# Minibinder design against ribosome maturation factor RimP

The binder covered a surface of ribosome maturation factor RimP made up of a strand running into a loop of small residues and a leucine, with charged side chains around it and an aromatic patch near the C-terminus. All structures, and all effects on binding, came from a prediction model's assessment of the interface and were not measured.

Target sequence: MINKQDLTAFVEESLQDTGNFLVDVRVTPDNNVTVEIDNPEGVDIDTCASLTRKIEARFNRDEDDYELEVGSAGLTSPFKVRGQYVKNVGNPVEVLTKDGRKIRGVLSQVDGDAENIEFTLLVPKKIKEPGKKKPVMVDEPVALKASECKSVKYSFDFK

Starting binder, 87 residues: MSLSPELRRLLEYLIRILEAFGDSSSEPIAQRAREFLASPEGDDEEFYDYILEMIFEASSHVSSPQWQQAFDNAFRLLQRLKRERNQ

Structure prediction before any mutation:
């Protein structure tokens, strides 16, 4: 079975200075290997093919008979790494906190580092200004930590 | 209002992805896309929203990273076209 830690380190090294970042590496007991990468500008086919060739050159299939897929994480999948948060600045996001709250807003800012991801949502809120007849809509910034969330993902809402 | 040439090409690209994928879950989406292409109704925001809905619905049925890459590329192109129109 291919060593997941060695594969992860090799992929991260291979992606340096390319603008692509690693999202996930999965290795099953059946030696099925999935490598998910992403890029703020999208991942092109040549990048995935080049990475596939590099992995197969480093991890000889004659020694470990594995099946390899390289591509992108799903659009509906929760974010796993800081790069996915950064890529989605300006996009609507749904957050489910560990204490069970659902929060929807526009992801406006990403702070912290890869191990301590922090982010800010702009959440629409009606407020009533003194002396005004009708409430005004404003965006309330809500600061969150990824460690306190069960999931953060692109919010698909047509209505 | 008519569908812009860029949105038409994006929708045609999406239809090709859906047809190549060939899953029973993708065919209803492909059919909706073909019908919309043949007779688009609405304004630009409605066009963007409808195409976005089809991309995300298609993506939700897929576990393969290669197919997810195709839908992500379609999504990124749609976002670029929306930004360019708003400038």
């Amino acid at each position: 079975m291919i060593n997941k830690q060695d594969l992860t380190a090799f992929v991260e090294e291979s992606l340096q200075d390319t603008g692509n970042f690693l999202v996930d590496v999965r290795v099953t007991p059946d030696n099925n290997v999935t490598v998910e990468i992403d890029n703020p500008e999208g991942v092109d086919i040549d990048t995935c093919a080049s990475l596939t060739r590099k992995i197969e050159a480093r991890f000889n299939r004659d020694e470990d008979d594995y099946e390899l897929e390289v591509g992108s994480a799903g659009l509906t999948s929760p974010f796993k790494v800081r790069g996915q948060y950064v890529k989605n600045v300006g996009n609507p996001v749904e957050v489910l906190t560990k204490d069970g709250r659902k929060i929807r807003g526009v992801l406006s800012q990403v702070d912290g580092d890869a191990e301590n991801i922090e982010f800010t949502l702009l959440v629409p809120k009606k407020i009533k200004e003194p002396g005004k007849k009708k409430p005004v809509m404003v965006d309330e910034p809500v600061a969150l930590k990824a460690s306190e969330c069960k999931s953060v993902k692109y919010s698909f809402d047509f209505k | 209002m008519s569908l812009s040439p860029e949105l038409r090409r994006l929708l045609e690209y999406l239809i090709r992805i859906l047809e190549a994928f060939g899953d029973s879950s993708s065919e209803p989406i492909a059919q909706r896309a073909r019908e919309f292409l043949a007779s688009p109704e609405g304004d630009d925001e409605e066009f963007y929203d409808y195409i976005l809905e089809m991309i995300f619905e298609a993506s939700s049925h897929v576990s393969s990273p290669q197919w997810q890459q195709a839908f992500d590329n379609a999504f990124r192109l749609l976002q670029r076209l929306k930004r360019e129109r708003n400038q």

At the start, binder helix 3 lay against target Leu75, Tyr154, Phe156 and Phe158. Helix 4 followed the target from Glu69 to Leu75 and reached its Lys87 and Asn91.

1. Changing binder phenylalanine 56 to isoleucine and serine 59 to threonine left predicted affinity about the same. Phe56 had rested on target Leu75, Tyr154 and Phe156, and Ser59 on the same leucine. The candidate could not be placed reliably on the target, so the contacts of the two branched replacements remained unknown. The starting design stayed the running best.

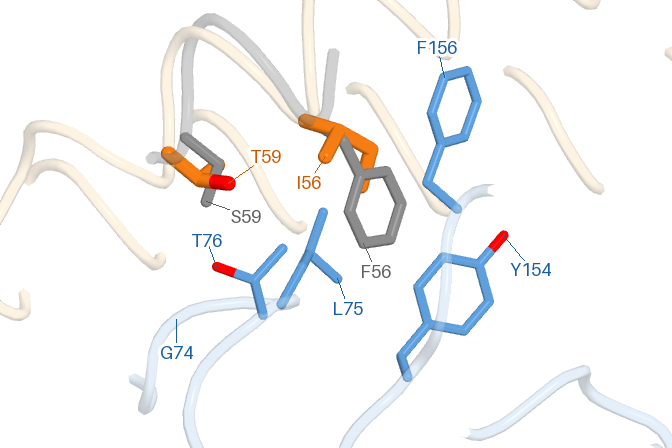
Phenylalanine 56 to isoleucine and serine 59 to threonine near target Leu75, Tyr154 and Phe156, with old side chains gray, new ones orange and target residues blue. Dashes in these pictures mark polar contacts in a single prediction; a bond that most other predictions lack is treated as absent in the text.

2. For binder glutamine 69 to valine and aspartate 72 to glutamate, the predicted binding outlook was positive. Gln69 had touched target Cys48, whereas Val69 sat against target Val43 and Gly71 and hydrogen-bonded through its backbone to target Ser72. Glu72 kept the salt bridge to target Lys87 and stayed near the like-charged Asp38, while binder Gln79 lost its bond to target Asn91. The compact valine's fit may have helped, though it was not tested alone. Both changes were carried forward.

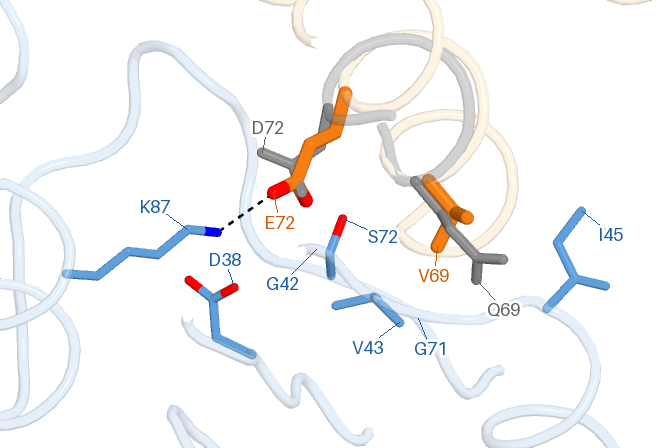
Glutamine 69 to valine and aspartate 72 to glutamate, with target Asp38, Val43, Gly71 and Lys87.

3. With binder glutamate 53 to proline and phenylalanine 56 to valine, affinity was expected to decrease. Position 53 had no stable target contact before or after. Val56 reached only target Phe156, and binder Ser59 lost the packing and hydrogen bond it had with target Leu75 in the running best. Proline, which lacks a backbone NH, may also have distorted helix 3. Neither change was kept.

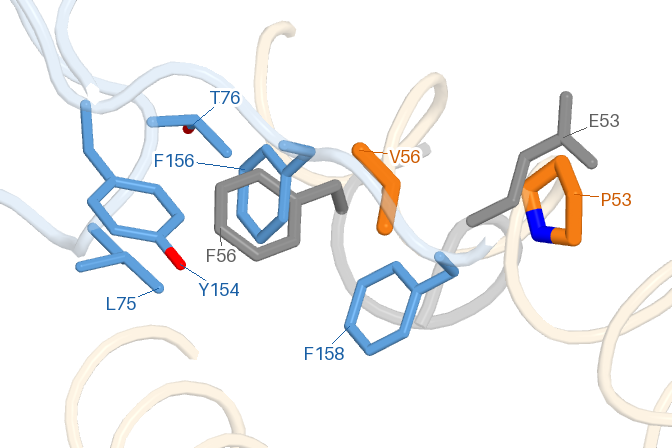
Glutamate 53 to proline and phenylalanine 56 to valine, with target Leu75, Tyr154 and Phe156.

4. Changing binder proline 65 to glutamine and arginine 76 to histidine lowered predicted affinity. Gln65 retained the backbone bond to target Ser72 and added one to target Glu69. His76 still bonded to the backbone of target Glu41 but lacked arginine's salt bridge to it, and binder Ser59 left target Leu75. These losses plausibly outweighed the gains, and the candidate was dropped.

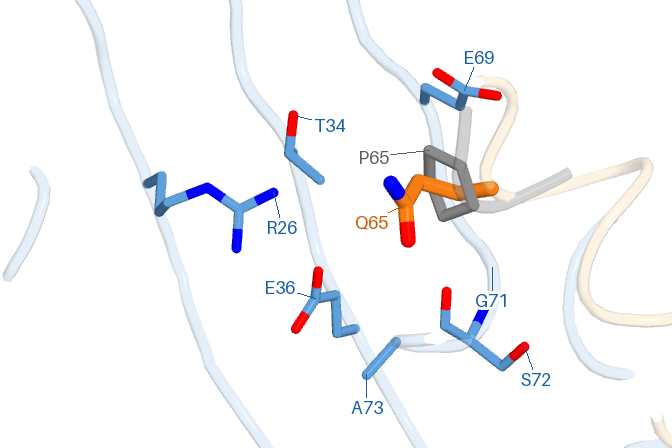
Proline 65 to glutamine, with target Thr34, Glu69, Gly71 and Ser72.

5. The modelled binding outlook for binder leucine 52 to phenylalanine and phenylalanine 75 to leucine was positive. Leu52 had only grazed target Phe156, but the new ring lay against target Tyr154, Phe156 and Phe158. Binder position 75 gave up its packing on target Leu75 and Tyr154, keeping a faint contact with the former. An aromatic ring may have reached the patch better from helix 3 than from helix 4. Both changes entered the running best.

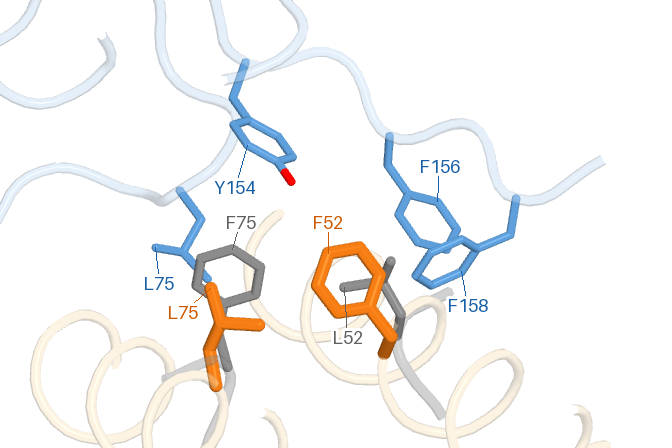
Leucine 52 to phenylalanine and phenylalanine 75 to leucine, with target Tyr154, Phe156 and Phe158.

6. After binder aspartate 49 to glutamate, phenylalanine 56 to asparagine and phenylalanine 71 to tryptophan, affinity was predicted to fall sharply. Asp49 and Phe71 had made only marginal contacts, while Phe56 had covered target Leu75, Thr76, Tyr154 and Phe156. No dependable binding arrangement emerged, so lost packing could not be distinguished from possible crowding by the larger tryptophan. All were discarded.

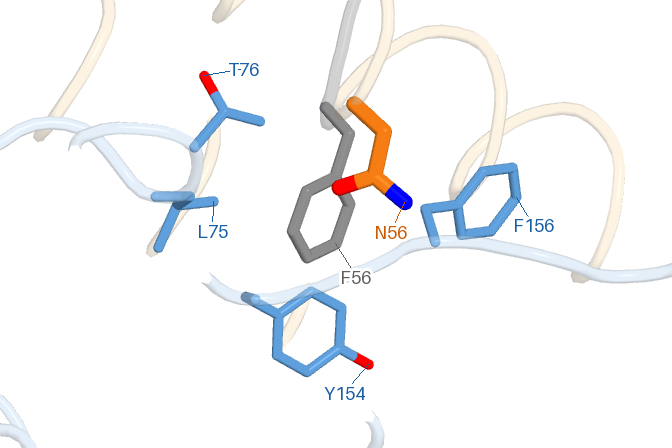
Phenylalanine 56 to asparagine, laid onto the earlier design's pose, with target Leu75, Thr76, Tyr154 and Phe156.

7. Changing binder phenylalanine 56 to alanine and serine 59 to alanine greatly lowered predicted affinity. This removed both the ring and the hydroxyl that had bonded to the backbone of target Leu75, and the binder's placement became uncertain. Methyl groups probably left helix 3 too little to hold on with. The running best stood.

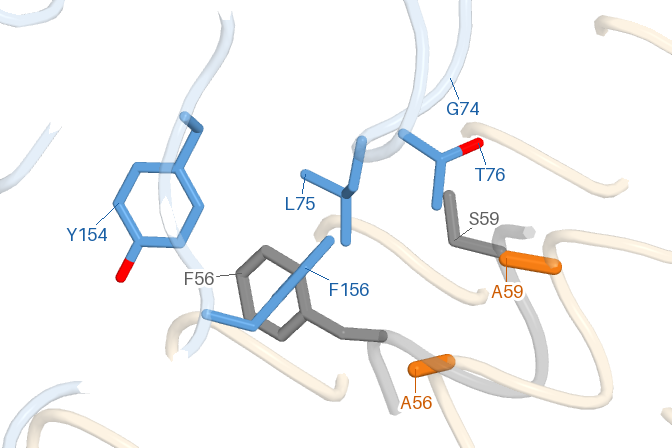
Phenylalanine 56 and serine 59 to alanine, with target Leu75, Tyr154 and Phe156.

8. For binder aspartate 49 to asparagine and glutamate 72 to histidine, the computed binding outlook was favorable. Position 49 still only brushed target Phe158. His72 replaced the salt bridge to target Lys87 with a hydrogen bond and added another to the backbone of target Ala73. It also removed a negative charge beside target Asp38, which probably eased repulsion. Binder Asn73 gained a bond to the backbone of target Val43, although binder Val69 lost its bond to target Ser72. Both changes were kept.

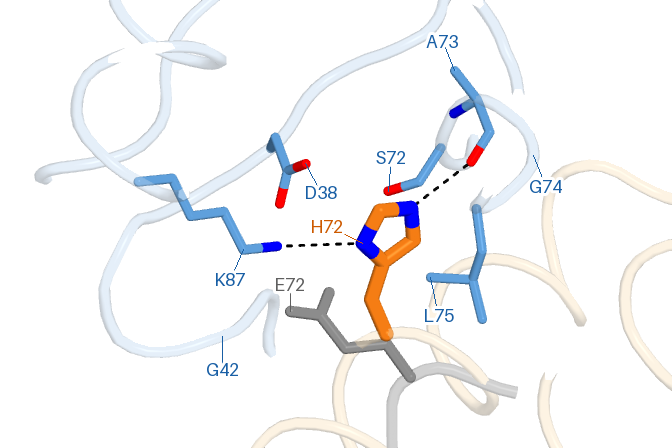
Glutamate 72 to histidine, with target Asp38, Ala73, Leu75 and Lys87.

9. With binder glutamine 31 to arginine, phenylalanine 56 to glutamate and serine 60 to glutamate, affinity was expected to increase. Arg31, in helix 2, made no lasting target contact, and Glu60 just reached target Thr76. Glu56 retained only target Phe156 among the ring's partners and sat near the like-charged Asp157, while binder Ile55 gained contact with target Phe156. The contacts did not explain the improvement, but it showed that the ring at 56 was replaceable. This candidate became the running best.

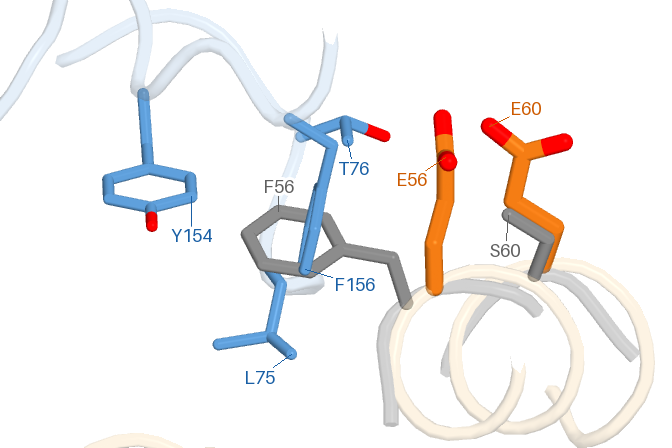
Phenylalanine 56 and serine 60 to glutamate, with target Leu75, Thr76 and Phe156.

10. Changing binder glutamate 45 to glutamine, glutamine 66 to leucine and phenylalanine 71 to leucine reduced predicted affinity. Position 45 stayed out of the interface. Leu66 traded glancing contacts along the target strand for packing on target Ile45 and Cys48, and Leu71 still met target Leu75. The contacts offered no clear cause, and the changes were not retained.

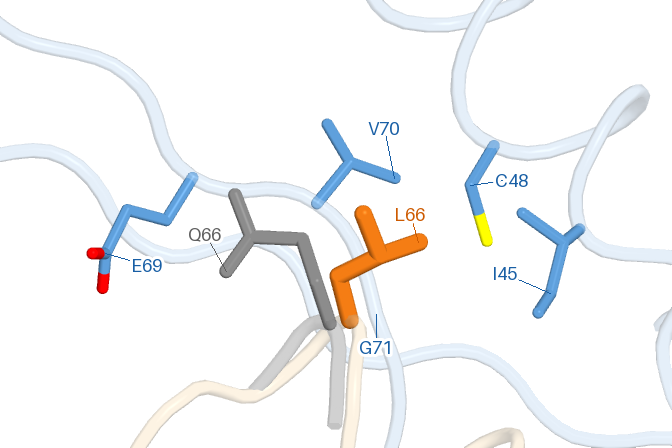
Glutamine 66 to leucine, with target Ile45, Cys48 and Glu69.

11. The predicted binding outlook for binder glutamate 45 to glutamine, proline 65 to alanine and glutamine 66 to leucine was about neutral. Ala65 preserved proline's packing and its backbone bond to target Ser72. Both Ala65 and Leu66 bonded through their backbones to target Glu69, and Leu66 again reached target Cys48. Comparison with candidate 10 suggested that losing binder Phe71 had been costly, though Ala65 might instead have compensated here. The running best was unchanged.

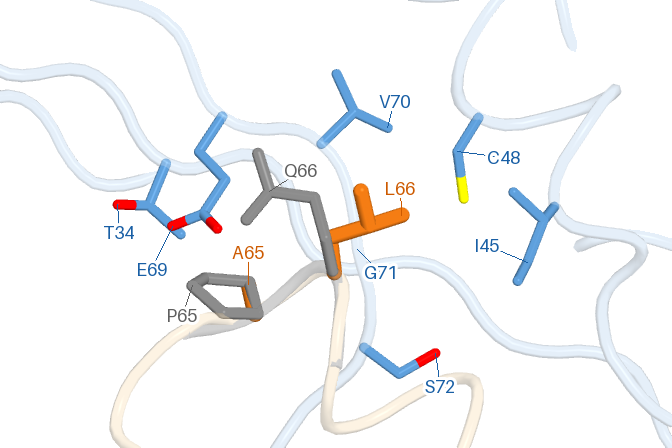
Proline 65 to alanine and glutamine 66 to leucine, with target Cys48, Glu69 and Ser72.

12. Given binder tyrosine 13 to arginine and proline 65 to alanine, affinity was expected to drop steeply. Arg13, in helix 1, skimmed target Ile45, where tyrosine had made no steady contact. This time Ala65 lost target Gly71 and the backbone bond to Ser72. Target Leu75 also lost its bond from binder Ser59 and its packing with binder Phe71. Since Ala65 had been tolerated in candidate 11, Arg13 may have disturbed the helical bundle. Neither change was kept.

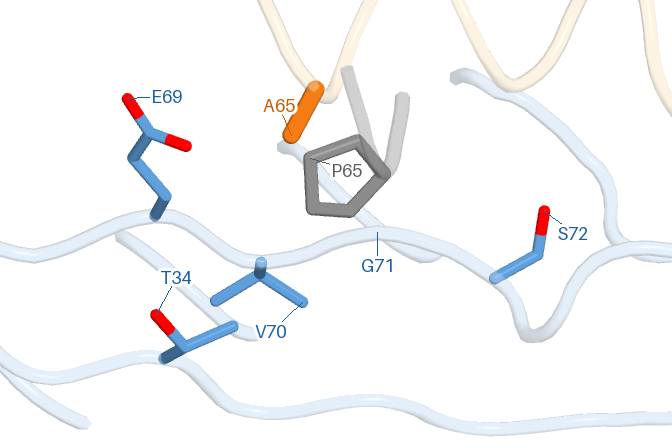
Proline 65 to alanine, with target Glu69, Gly71 and Ser72.

13. Changing binder valine 69 to tyrosine and histidine 72 to lysine cut predicted affinity severely. Val69 had fitted against target Val43, Gly71 and Ser72, and His72 had bonded to target Ala73 and Lys87. The model found no convincing way to dock the candidate. Tyrosine may have been too bulky, and lysine may have been repelled by target Lys87. The pair was dropped.

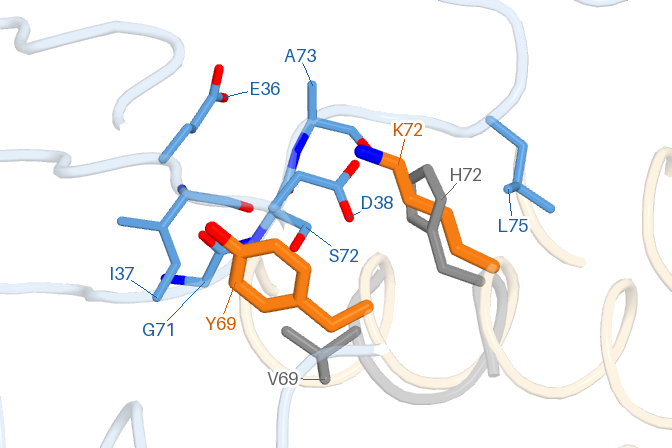
Valine 69 to tyrosine and histidine 72 to lysine, laid onto the earlier design's pose, with target Asp38, Gly71, Ser72 and Ala73.

14. For binder serine 64 to histidine and proline 65 to alanine, the modelled binding outlook was strongly negative. Ser64, in the loop before helix 4, had no regular target partner, while Pro65 had paired with the backbone of target Ser72. The new complex was too uncertain to read. Serine followed by proline often starts a helix well, so replacing both may have loosened this end of helix 4. The running best stood.

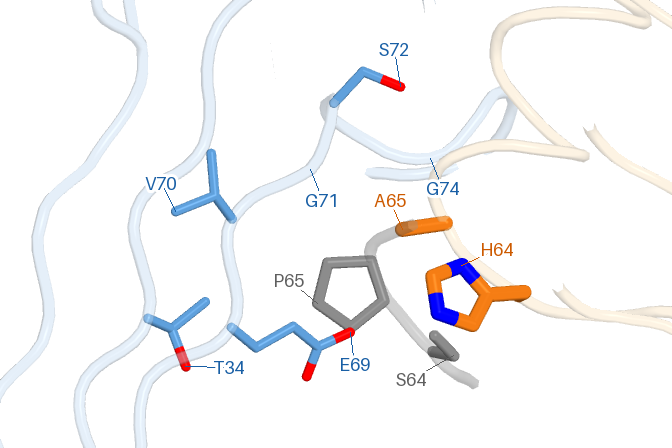
Serine 64 to histidine and proline 65 to alanine, with target Glu69, Gly71 and Ser72.

15. With binder proline 65 to alanine, glutamine 68 to asparagine and histidine 72 to glutamate, affinity was predicted to decrease greatly. Ala65 and Asn68 preserved their predecessors' packing and added hydrogen bonds. Glu72 regained the salt bridge to target Lys87, but lost the bond to target Ala73 and put negative charge back beside target Asp38. Binder Ser59 and Asn73 lost their bonds to the target backbone, and binder Arg76 lost its salt bridge. This weakened polar network was a plausible cause, and the candidate was set aside.

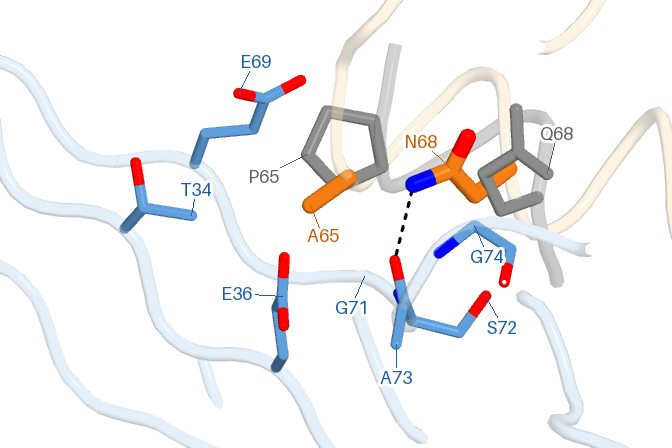
Proline 65 to alanine and glutamine 68 to asparagine, with target Glu69, Ser72, Ala73 and Gly74.

16. Changing binder isoleucine 55 to phenylalanine and leucine 75 to valine lowered predicted affinity by a large margin. Ile55 had leaned on target Phe156, but Phe55 found no consistent partner. Val75 touched target Leu75 as well as Tyr154, while binder Phe71 lost contact with that leucine. The altered side-chain sizes may have shifted how helices 3 and 4 fitted together. Neither change was retained.

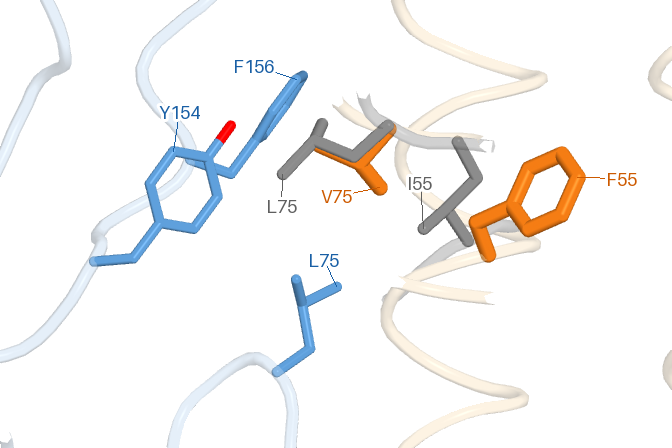
Isoleucine 55 to phenylalanine and leucine 75 to valine, with target Leu75, Tyr154 and Phe156.

17. The computed binding outlook for binder valine 69 to serine and histidine 72 to glutamine was very poor. No trustworthy placement was obtained. Serine offered less nonpolar surface for target Val43, and the flexible glutamine may not have reproduced histidine's bonds to target Ala73 and Lys87, but these effects could not be separated. The changes were discarded.

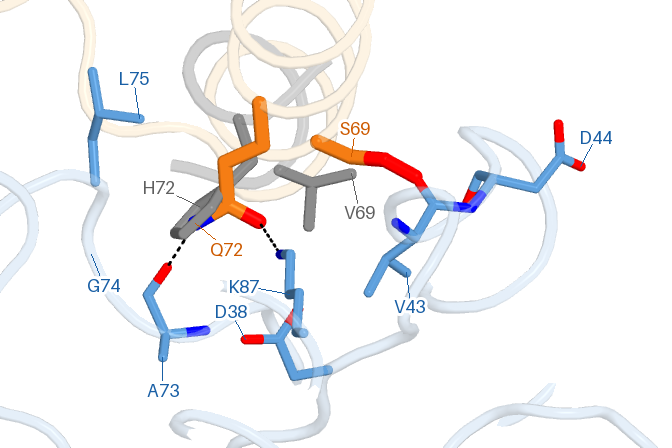
Valine 69 to serine and histidine 72 to glutamine, with target Val43, Ala73 and Lys87.

The best design overall was candidate 9, which had a confidently modelled interface and was predicted to bind far better than the start. It carried Arg31, Asn49, Phe52, Glu56, Glu60, Val69, His72 and Leu75.

Final sequence: MSLSPELRRLLEYLIRILEAFGDSSSEPIARRAREFLASPEGDDEEFYNYIFEMIEEASEHVSSPQWQVAFHNALRLLQRLKRERNQ

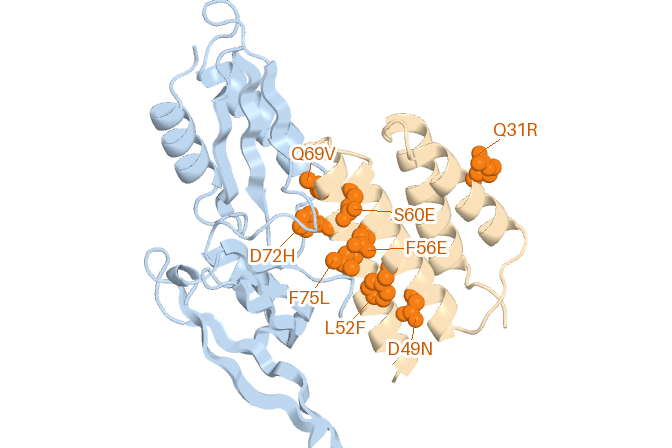
The whole final complex, with the target pale blue, the binder pale orange and side chains that differ from the start as orange spheres.

The predictions favored a binder whose helix 4 tracked the target strand and loop closely. Binder position 65 paired its backbone with target Ser72, Gln68 lay along the loop, and a compact nonpolar residue at 69 fitted against target Val43. At binder position 72, between target Asp38 and Lys87, designs with a hydrogen-bonding histidine fared best. Binder Asn73, Arg76 and Gln79 supplied polar links to target Val43, Glu41 and Asn91, respectively.

The predictions also favored nonpolar binder residues Ile55, Phe71 and Leu75 against target Phe156, Leu75 and Tyr154, in that order, with the hydroxyl of binder Ser59 bonded to the target leucine's backbone. Binder position 56 did not have to be aromatic, and Phe52 was no longer a steady contact in the final design.

Because changes always came in groups, the things to avoid remained inferences. On the binder, they were a bulky or small polar residue at 69, a charge at 72, loss of the positive charge at 76, a ring at 55, proline within helix 3, and replacement of Tyr13 or Ser64, which may have supported the fold without steadily touching the target.